A phenylalanine in a strand of the target, a DUF4222 domain-containing protein from Gammaproteobacteria, offers both an aromatic ring and backbone groups free for hydrogen bonding. An 88-residue helical minibinder is modelled against this site. All structures and binding effects described here are inferred by computation, not observed.

Target sequence: MKTRKDVFIEGDILASRHPGEANQPFCIHRVRFSNGKYAIIRAATGRCFIPGEMIQRQGNEWFYNHVKIRLLGFEYLDEKESARQFIECF

Starting binder: SDLLREYVRRQVRNPAFREALEILNSFSGLSEAQYASALKQFVAGFNIGDENGESEYSLEERRRIRAEAKRMSLAEIVRVIAEALREQ

Structure prediction before any mutation:
Amino acid sequence: MKTRKDVFIEGDILASRHPGEANQPFCIHRVRFSNGKYAIIRAATGRCFIPGEMIQRQGNEWFYNHVKIRLLGFEYLDEKESARQFIECF
Amino acid sequence: SDLLREYVRRQVRNPAFREALEILNSFSGLSEAQYASALKQFVAGFNIGDENGESEYSLEERRRIRAEAKRMSLAEIVRVIAEALREQ
């Protein structure tokens, strides 16, 4: 199947946390995408998302409020594993 | 020839992975232990998947990758990344 690089997949931020020590350089988020998949994403501490916010994915790029963002981690998972990793952090 | 090494070889080919690594390496004020932990989490947790959200790696394989990364020293994980970058 040809890629659909013009297709945006919406992701709803379900939960967010700053892992363990306050001095870690990123926040961890559990996300549910419109295609039914879940993800764990990591964003730099200066750009943590909160529950209810939306992000978008198009190909290998991510967006928030129509502005390209850079993530420090992105992993598609199923519902159970995303919940597990969110609690464990690592 | 282990799973983590092969995983990193694939990831370094992705421009998004390399850009994220640069950002991670730009942080200041991290202790060695903090940096090692952040780097391992970055390496083990950067799996973009295909356009349908499917990963080439099973959940079991990804748990093994994470476990292997956790066991490494900072020097070891840095060497894995450096070797992968040289091989691309």

Target residues are always labelled as such; all others are the binder's. Initially, helix 2 covers target R70 and L72, helix 3 meets target P25, F26 and F90, and the following loop pairs with the backbone of target F74. Arginines in helix 4 form salt bridges with target E75 and E81. Each round makes replacements in the incumbent, the best design so far, and is judged against it.

In round 1, the predicted affinity of the F42L/G49A/A69D variant holds steady. In helix 3, L42 gives up the phenylalanine's contact with target L72, while loop residue A49 trades a backbone hydrogen bond to target R57 for contact with target F74. D69 in helix 4 loses a marginal contact with target F90. Gains and losses may cancel, and the starting design is retained.

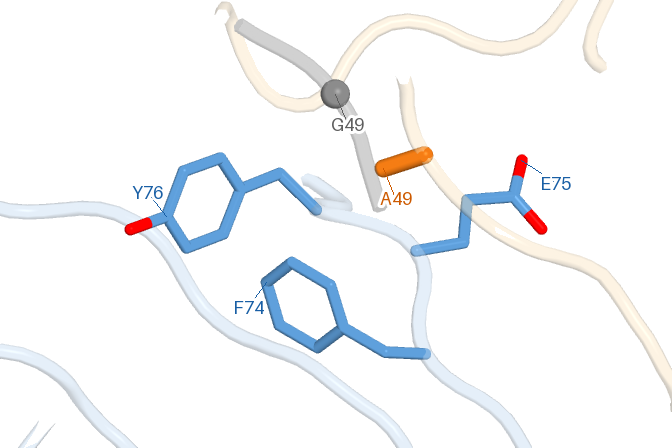
G49A beside target F74, E75 and Y76, with the old side chain gray, the new one orange and target residues blue. Here and below, any dashes link polar atoms that lie close in one sampled model; the discussion ignores those that don't recur across predictions.

Provided F27L/F42L is present, as in round 2, the binder's hold is predicted to loosen. Loop residue 27 moves from target P25 and L72 to target F26, and L42 only grazes target R42 and L72. Removing both rings probably leaves target L72 less well covered. The pair is dropped.

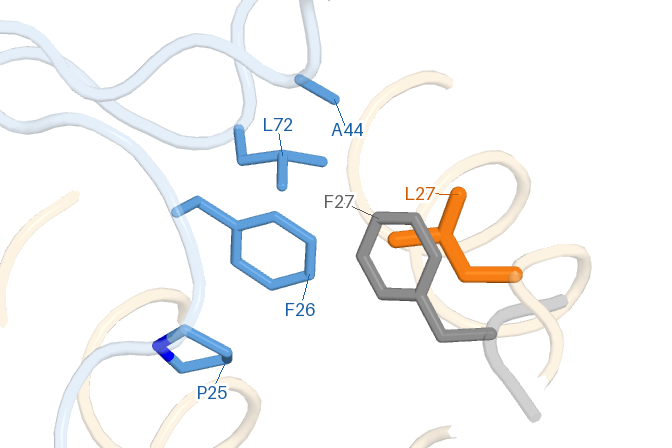
F27L with target P25, F26, A44 and L72.

Taken together, the round 3 replacements A38F/N47K appear in the model to disfavor binding strongly. A38 in helix 3 had nestled against target P25 and F26, and loop residue N47 had paired with the backbone of target F74. The variant cannot be placed reliably, so crowding by the new ring is only a conjecture. Neither is kept.

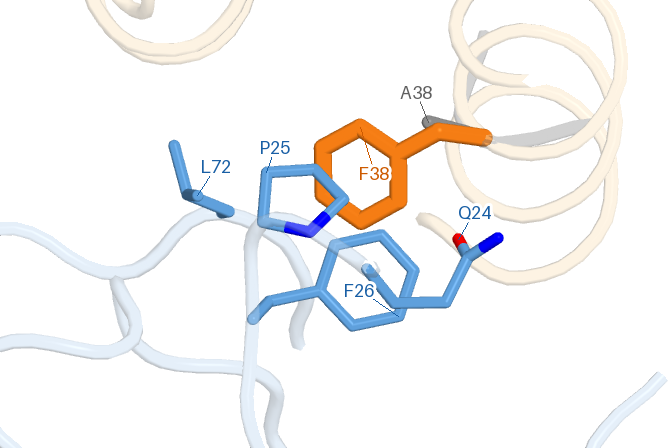
A38F, laid onto the earlier design's pose, with target Q24, P25, F26 and L72.

With Q41R/I48T in round 4, the predicted hold loosens. R41 in helix 3 preserves contact with target F26 and F90 and adds a hydrogen bond to the backbone of target C89. In the loop, however, T48 loses the isoleucine's contact with target W62 and its backbone bond to target R57. The smaller, polar threonine may cost more than the arginine gains, and the incumbent stays.

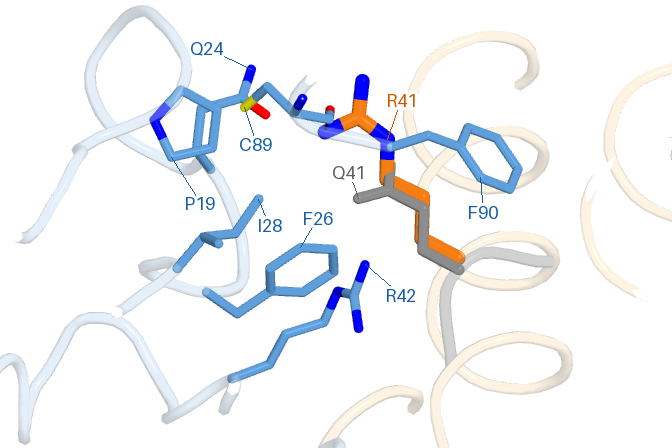
Q41R with target F26, R42, C89 and F90.

For the A38K/N47G/E51V variant of round 5, computed affinity falls sharply. The replacements affect the alanine against target P25 and F26, the asparagine paired with target F74, and a loop glutamate that skims target I9. Again no dependable pose emerges. Both this discarded variant and that of round 3 alter positions 38 and 47, so neither position can be blamed individually.

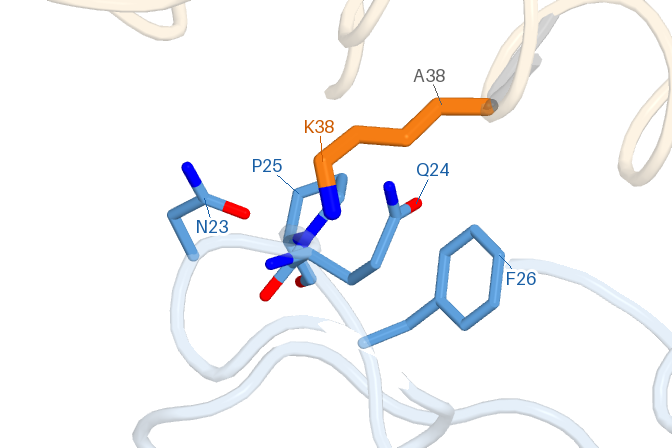
A38K, laid onto the earlier design's pose, with target N23, Q24, P25 and F26.

In round 6, the predicted affinity of the G45S variant improves. This loop position keeps its backbone pairing with target F74, and the serine adds a hydrogen bond to target R42, as does Q41. Residue 46 takes over from N47 in pairing with target F74. A small hydroxyl side chain plausibly suits the arginine without crowding the strand. G45S joins the incumbent.

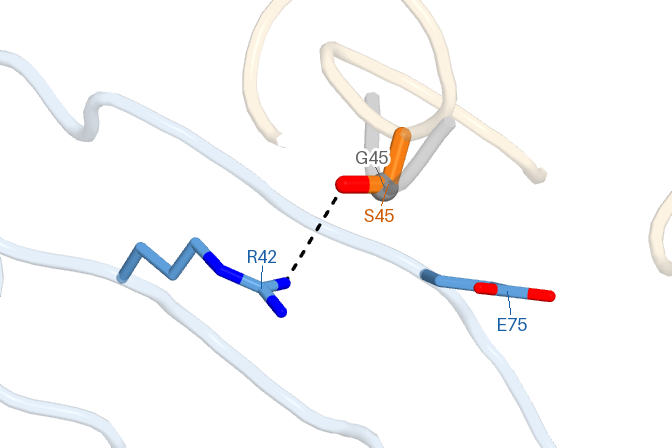
G45S with target R42 and E75.

Provided F46N is present, round 7 predicts that the hold will loosen greatly. The loop phenylalanine had made a backbone bond to target F74, whereas the asparagine merely brushes target L72 and G73. S45 also loses its pairing with target F74, suggesting that the loop slips in this background. The replacement is set aside.

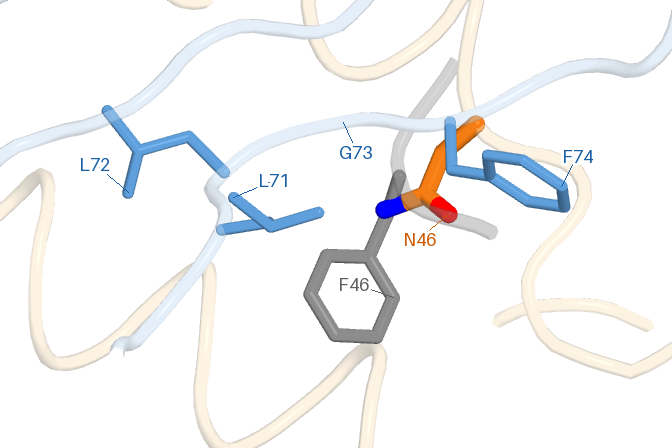
F46N with target L71, L72, G73 and F74.

Taken together, P15R/S37E/F46N in round 8 appear strongly unfavorable for predicted binding. Position 15 in helix 2 remains off the interface, and E37 in helix 3 only skims target Q24 and F90. Residue 46 again loses its backbone bond, and S45 releases target R42. The additions do not rescue the asparagine, and none is kept.

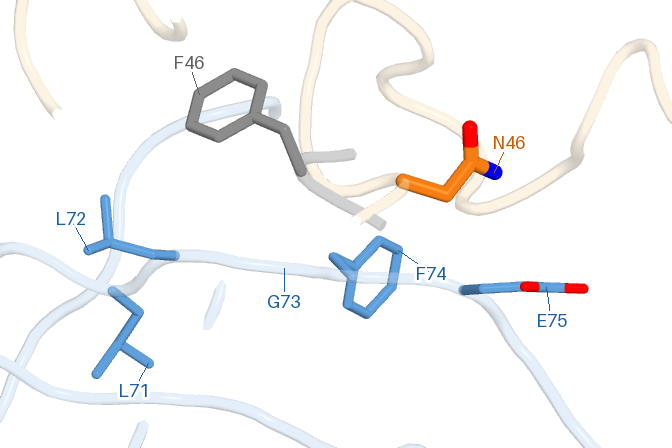
F46N with target L71, L72, G73, F74 and E75.

With E19D in round 9, the modelled hold loosens. E19 in helix 2 forms a salt bridge with target R70, but D19 makes no lasting contact. Aspartate has the same charge and is one methylene shorter, so reach is the likely problem. Backbone pairing in the loop also shifts. Glutamate is retained.

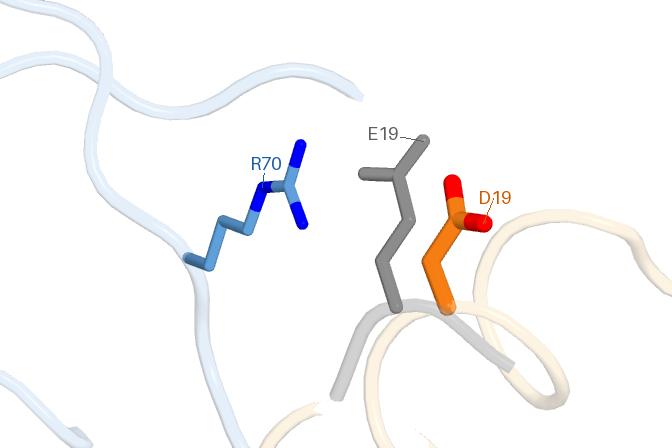
E19D with target R70.

For the S28K/E51D/L59S variant of round 10, predicted affinity falls. Loop position 28 has no persistent contact either way. D51 still touches target G59 but loses the hydrogen bond to its backbone, and S59 in helix 4 abandons the leucine's contact with target E81. Either shortened side chain could be responsible, and the incumbent stands.

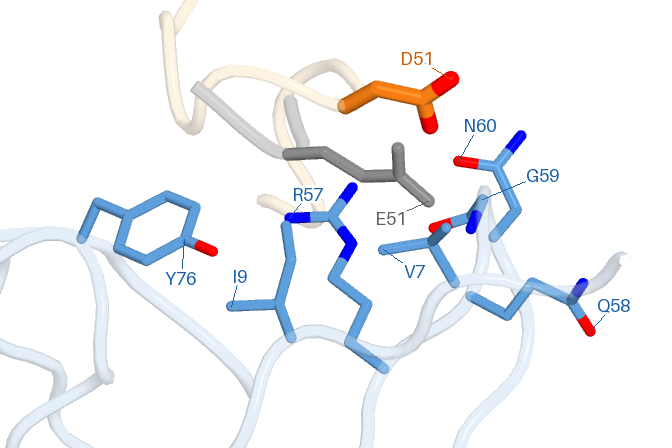
E51D with target R57, Q58, G59 and N60.

In round 11, the computed affinity of the A44Y variant declines. A44 in helix 3 rests against target F90, whereas the tyrosine only grazes target E75. K40 and Q41 also lose target F90, suggesting that the bulky ring disturbs the fit of the helix. Alanine stays.

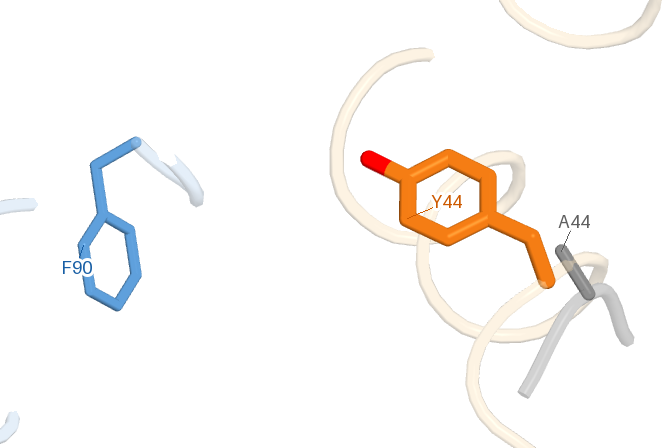
A44Y with target F90.

Provided A16Q/F42V/F46N is present, as in round 12, the hold is expected to tighten. Residue 16 in helix 2 moves from target R70 to target N60, and V42 remains in light contact with target L72. N46 now hydrogen-bonds to the backbone of target L72 and F74, while N47 regains its pairing with target F74. Given rounds 7 and 8, the asparagine seems to depend on its neighbors. The smaller valine may let it settle, but no variant isolates that effect. All three are carried forward.

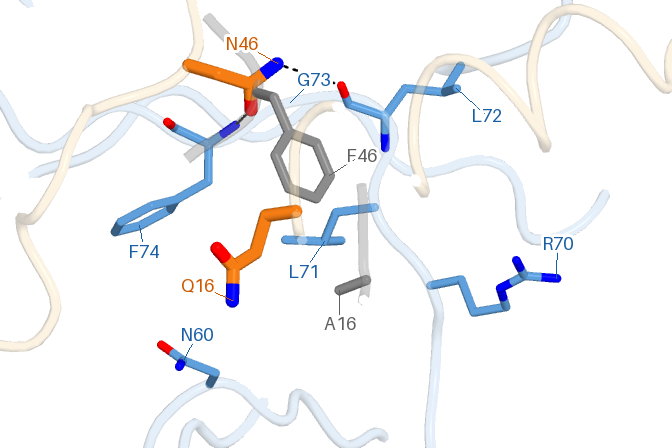
F46N and A16Q with target N60, R70, L72, G73 and F74.

Taken together, I23E/F27L in round 13 appear to favor binding in the model. E23 in helix 2 keeps the isoleucine's contacts with target R70 and L72 and adds a salt bridge to that arginine, as does E22. L27 retains target A44 but releases target P25, and Q16 gains a hydrogen bond to target R57. Glutamate plausibly suits this spot because its stem can pack while its tip pairs with the charge, although credit cannot be divided. Both enter the incumbent.

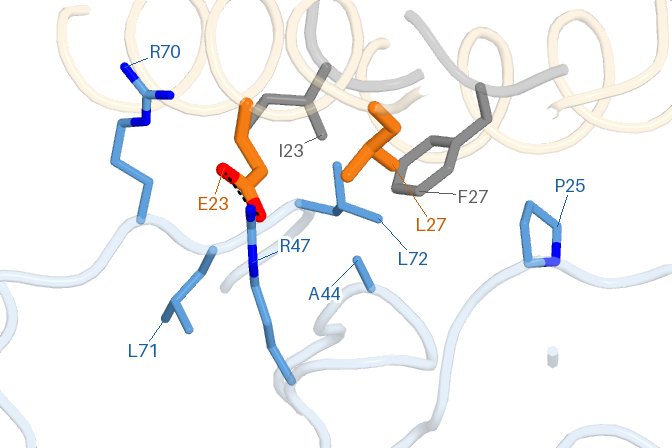
I23E and F27L with target P25, A44, R70 and L72.

With R10H in round 14, the predicted hold is essentially unchanged. Neither side chain at this helix 1 position engages the target consistently, which fits the neutral result. Arginine is retained.

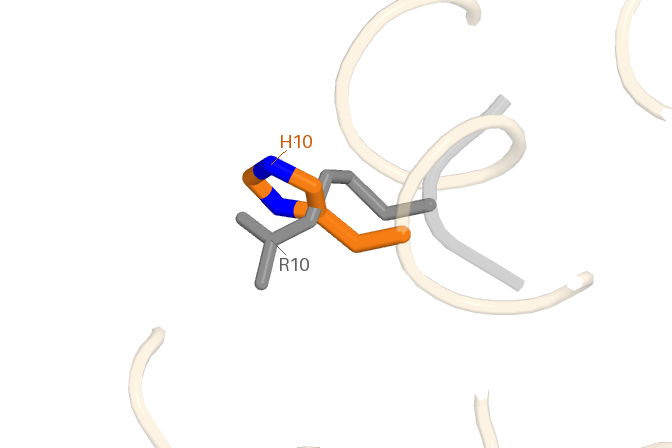
R10H, with no target residue close enough to be drawn.

For the A20L/A44V variant of round 15, modelled affinity falls. L20 in helix 2 extends the alanine's contact with target L72 across target L71 to F74, while V44 loses a faint contact with target E75. The salt bridge from E23 to target R70 and the bond from Q16 to target R57 disappear. Added bulk may displace these polar pairs, and both alanines stay.

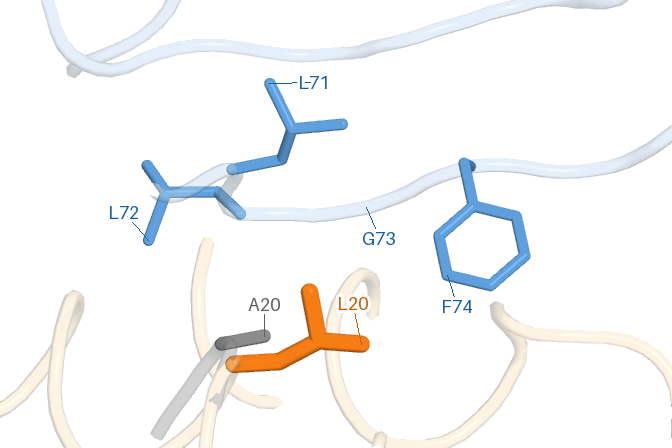
A20L with target L71, L72, G73 and F74.

In round 16, the predicted affinity of the S45T variant holds steady. Threonine preserves the backbone pairing with target F74 and gains contact with target F90, but touches target R42 without the serine's hydrogen bond. The exchange seems roughly even, and serine remains.

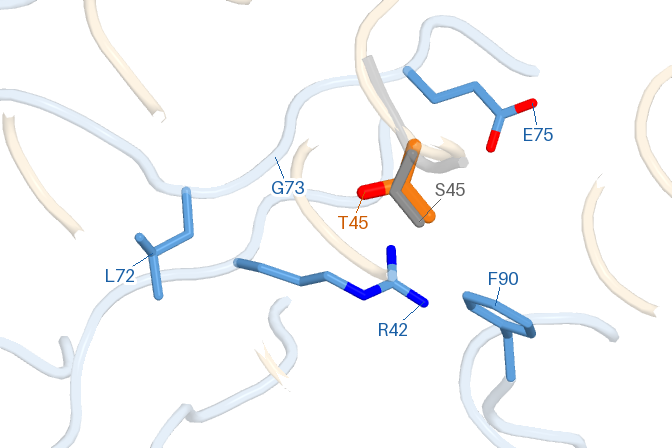
S45T with target R42, L72, G73, E75 and F90.

Provided A44N is present, round 17 predicts that the hold will loosen. Both residues only brush target E75, so the contacts do not explain the decline. Alanine's greater helix propensity could matter, which would also fit the tyrosine and valine results. The replacement is dropped.

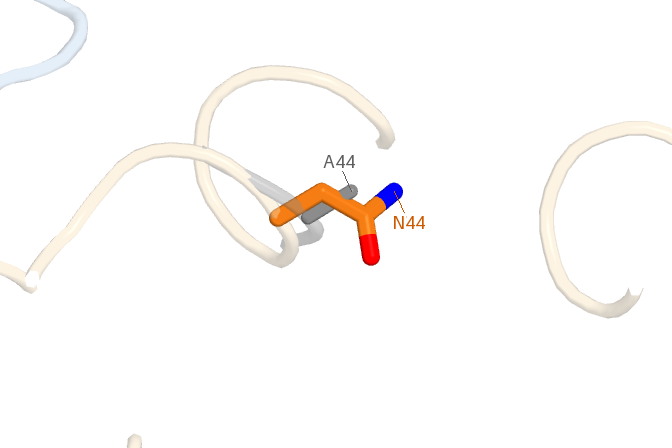
A44N, with no target residue close enough to be drawn.

The best design overall is the round 13 variant, carrying A16Q/I23E/F27L/F42V/G45S/F46N. It is predicted to bind far better than the start, with a confidently modelled interface.

Final binder: SDLLREYVRRQVRNPQFREALEELNSLSGLSEAQYASALKQVVASNNIGDENGESEYSLEERRRIRAEAKRMSLAEIVRVIAEALREQ

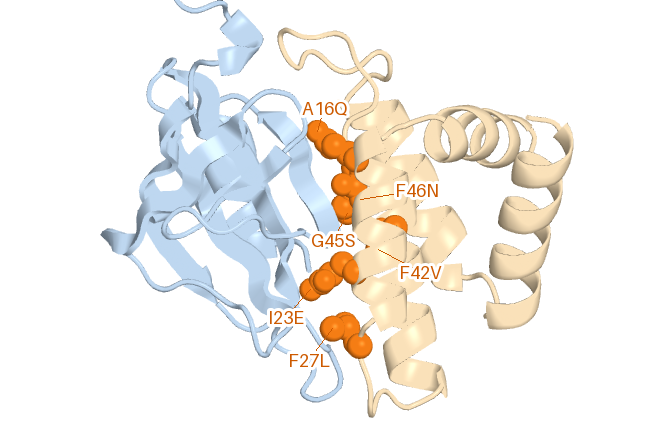
The final complex, with the target pale blue, the binder pale orange and side chains that differ from the start as orange spheres.

Against this target, the predictions favor a loop at positions 45 to 47 that pairs with the backbone of target F74. A small hydroxyl residue suits position 45, beside target R42, while asparagine at 46 is favored only in the company of Q16 and V42. Long acidic side chains at 19, 22 and 23 suit target R70, and A20, E23 and V42 cover target L72. Q16 and Q41 hydrogen-bond to target R57 and R42, respectively, and R62, R63 and R66 supply positive charge for target E75 and E81.

The predictions argue against shortening E19, introducing F46N alone, enlarging A44 and changing positions 38 and 47 together. Extra bulk at 20 and shorter side chains at 48, 51 and 59 also warrant caution, although each was tested only in combination.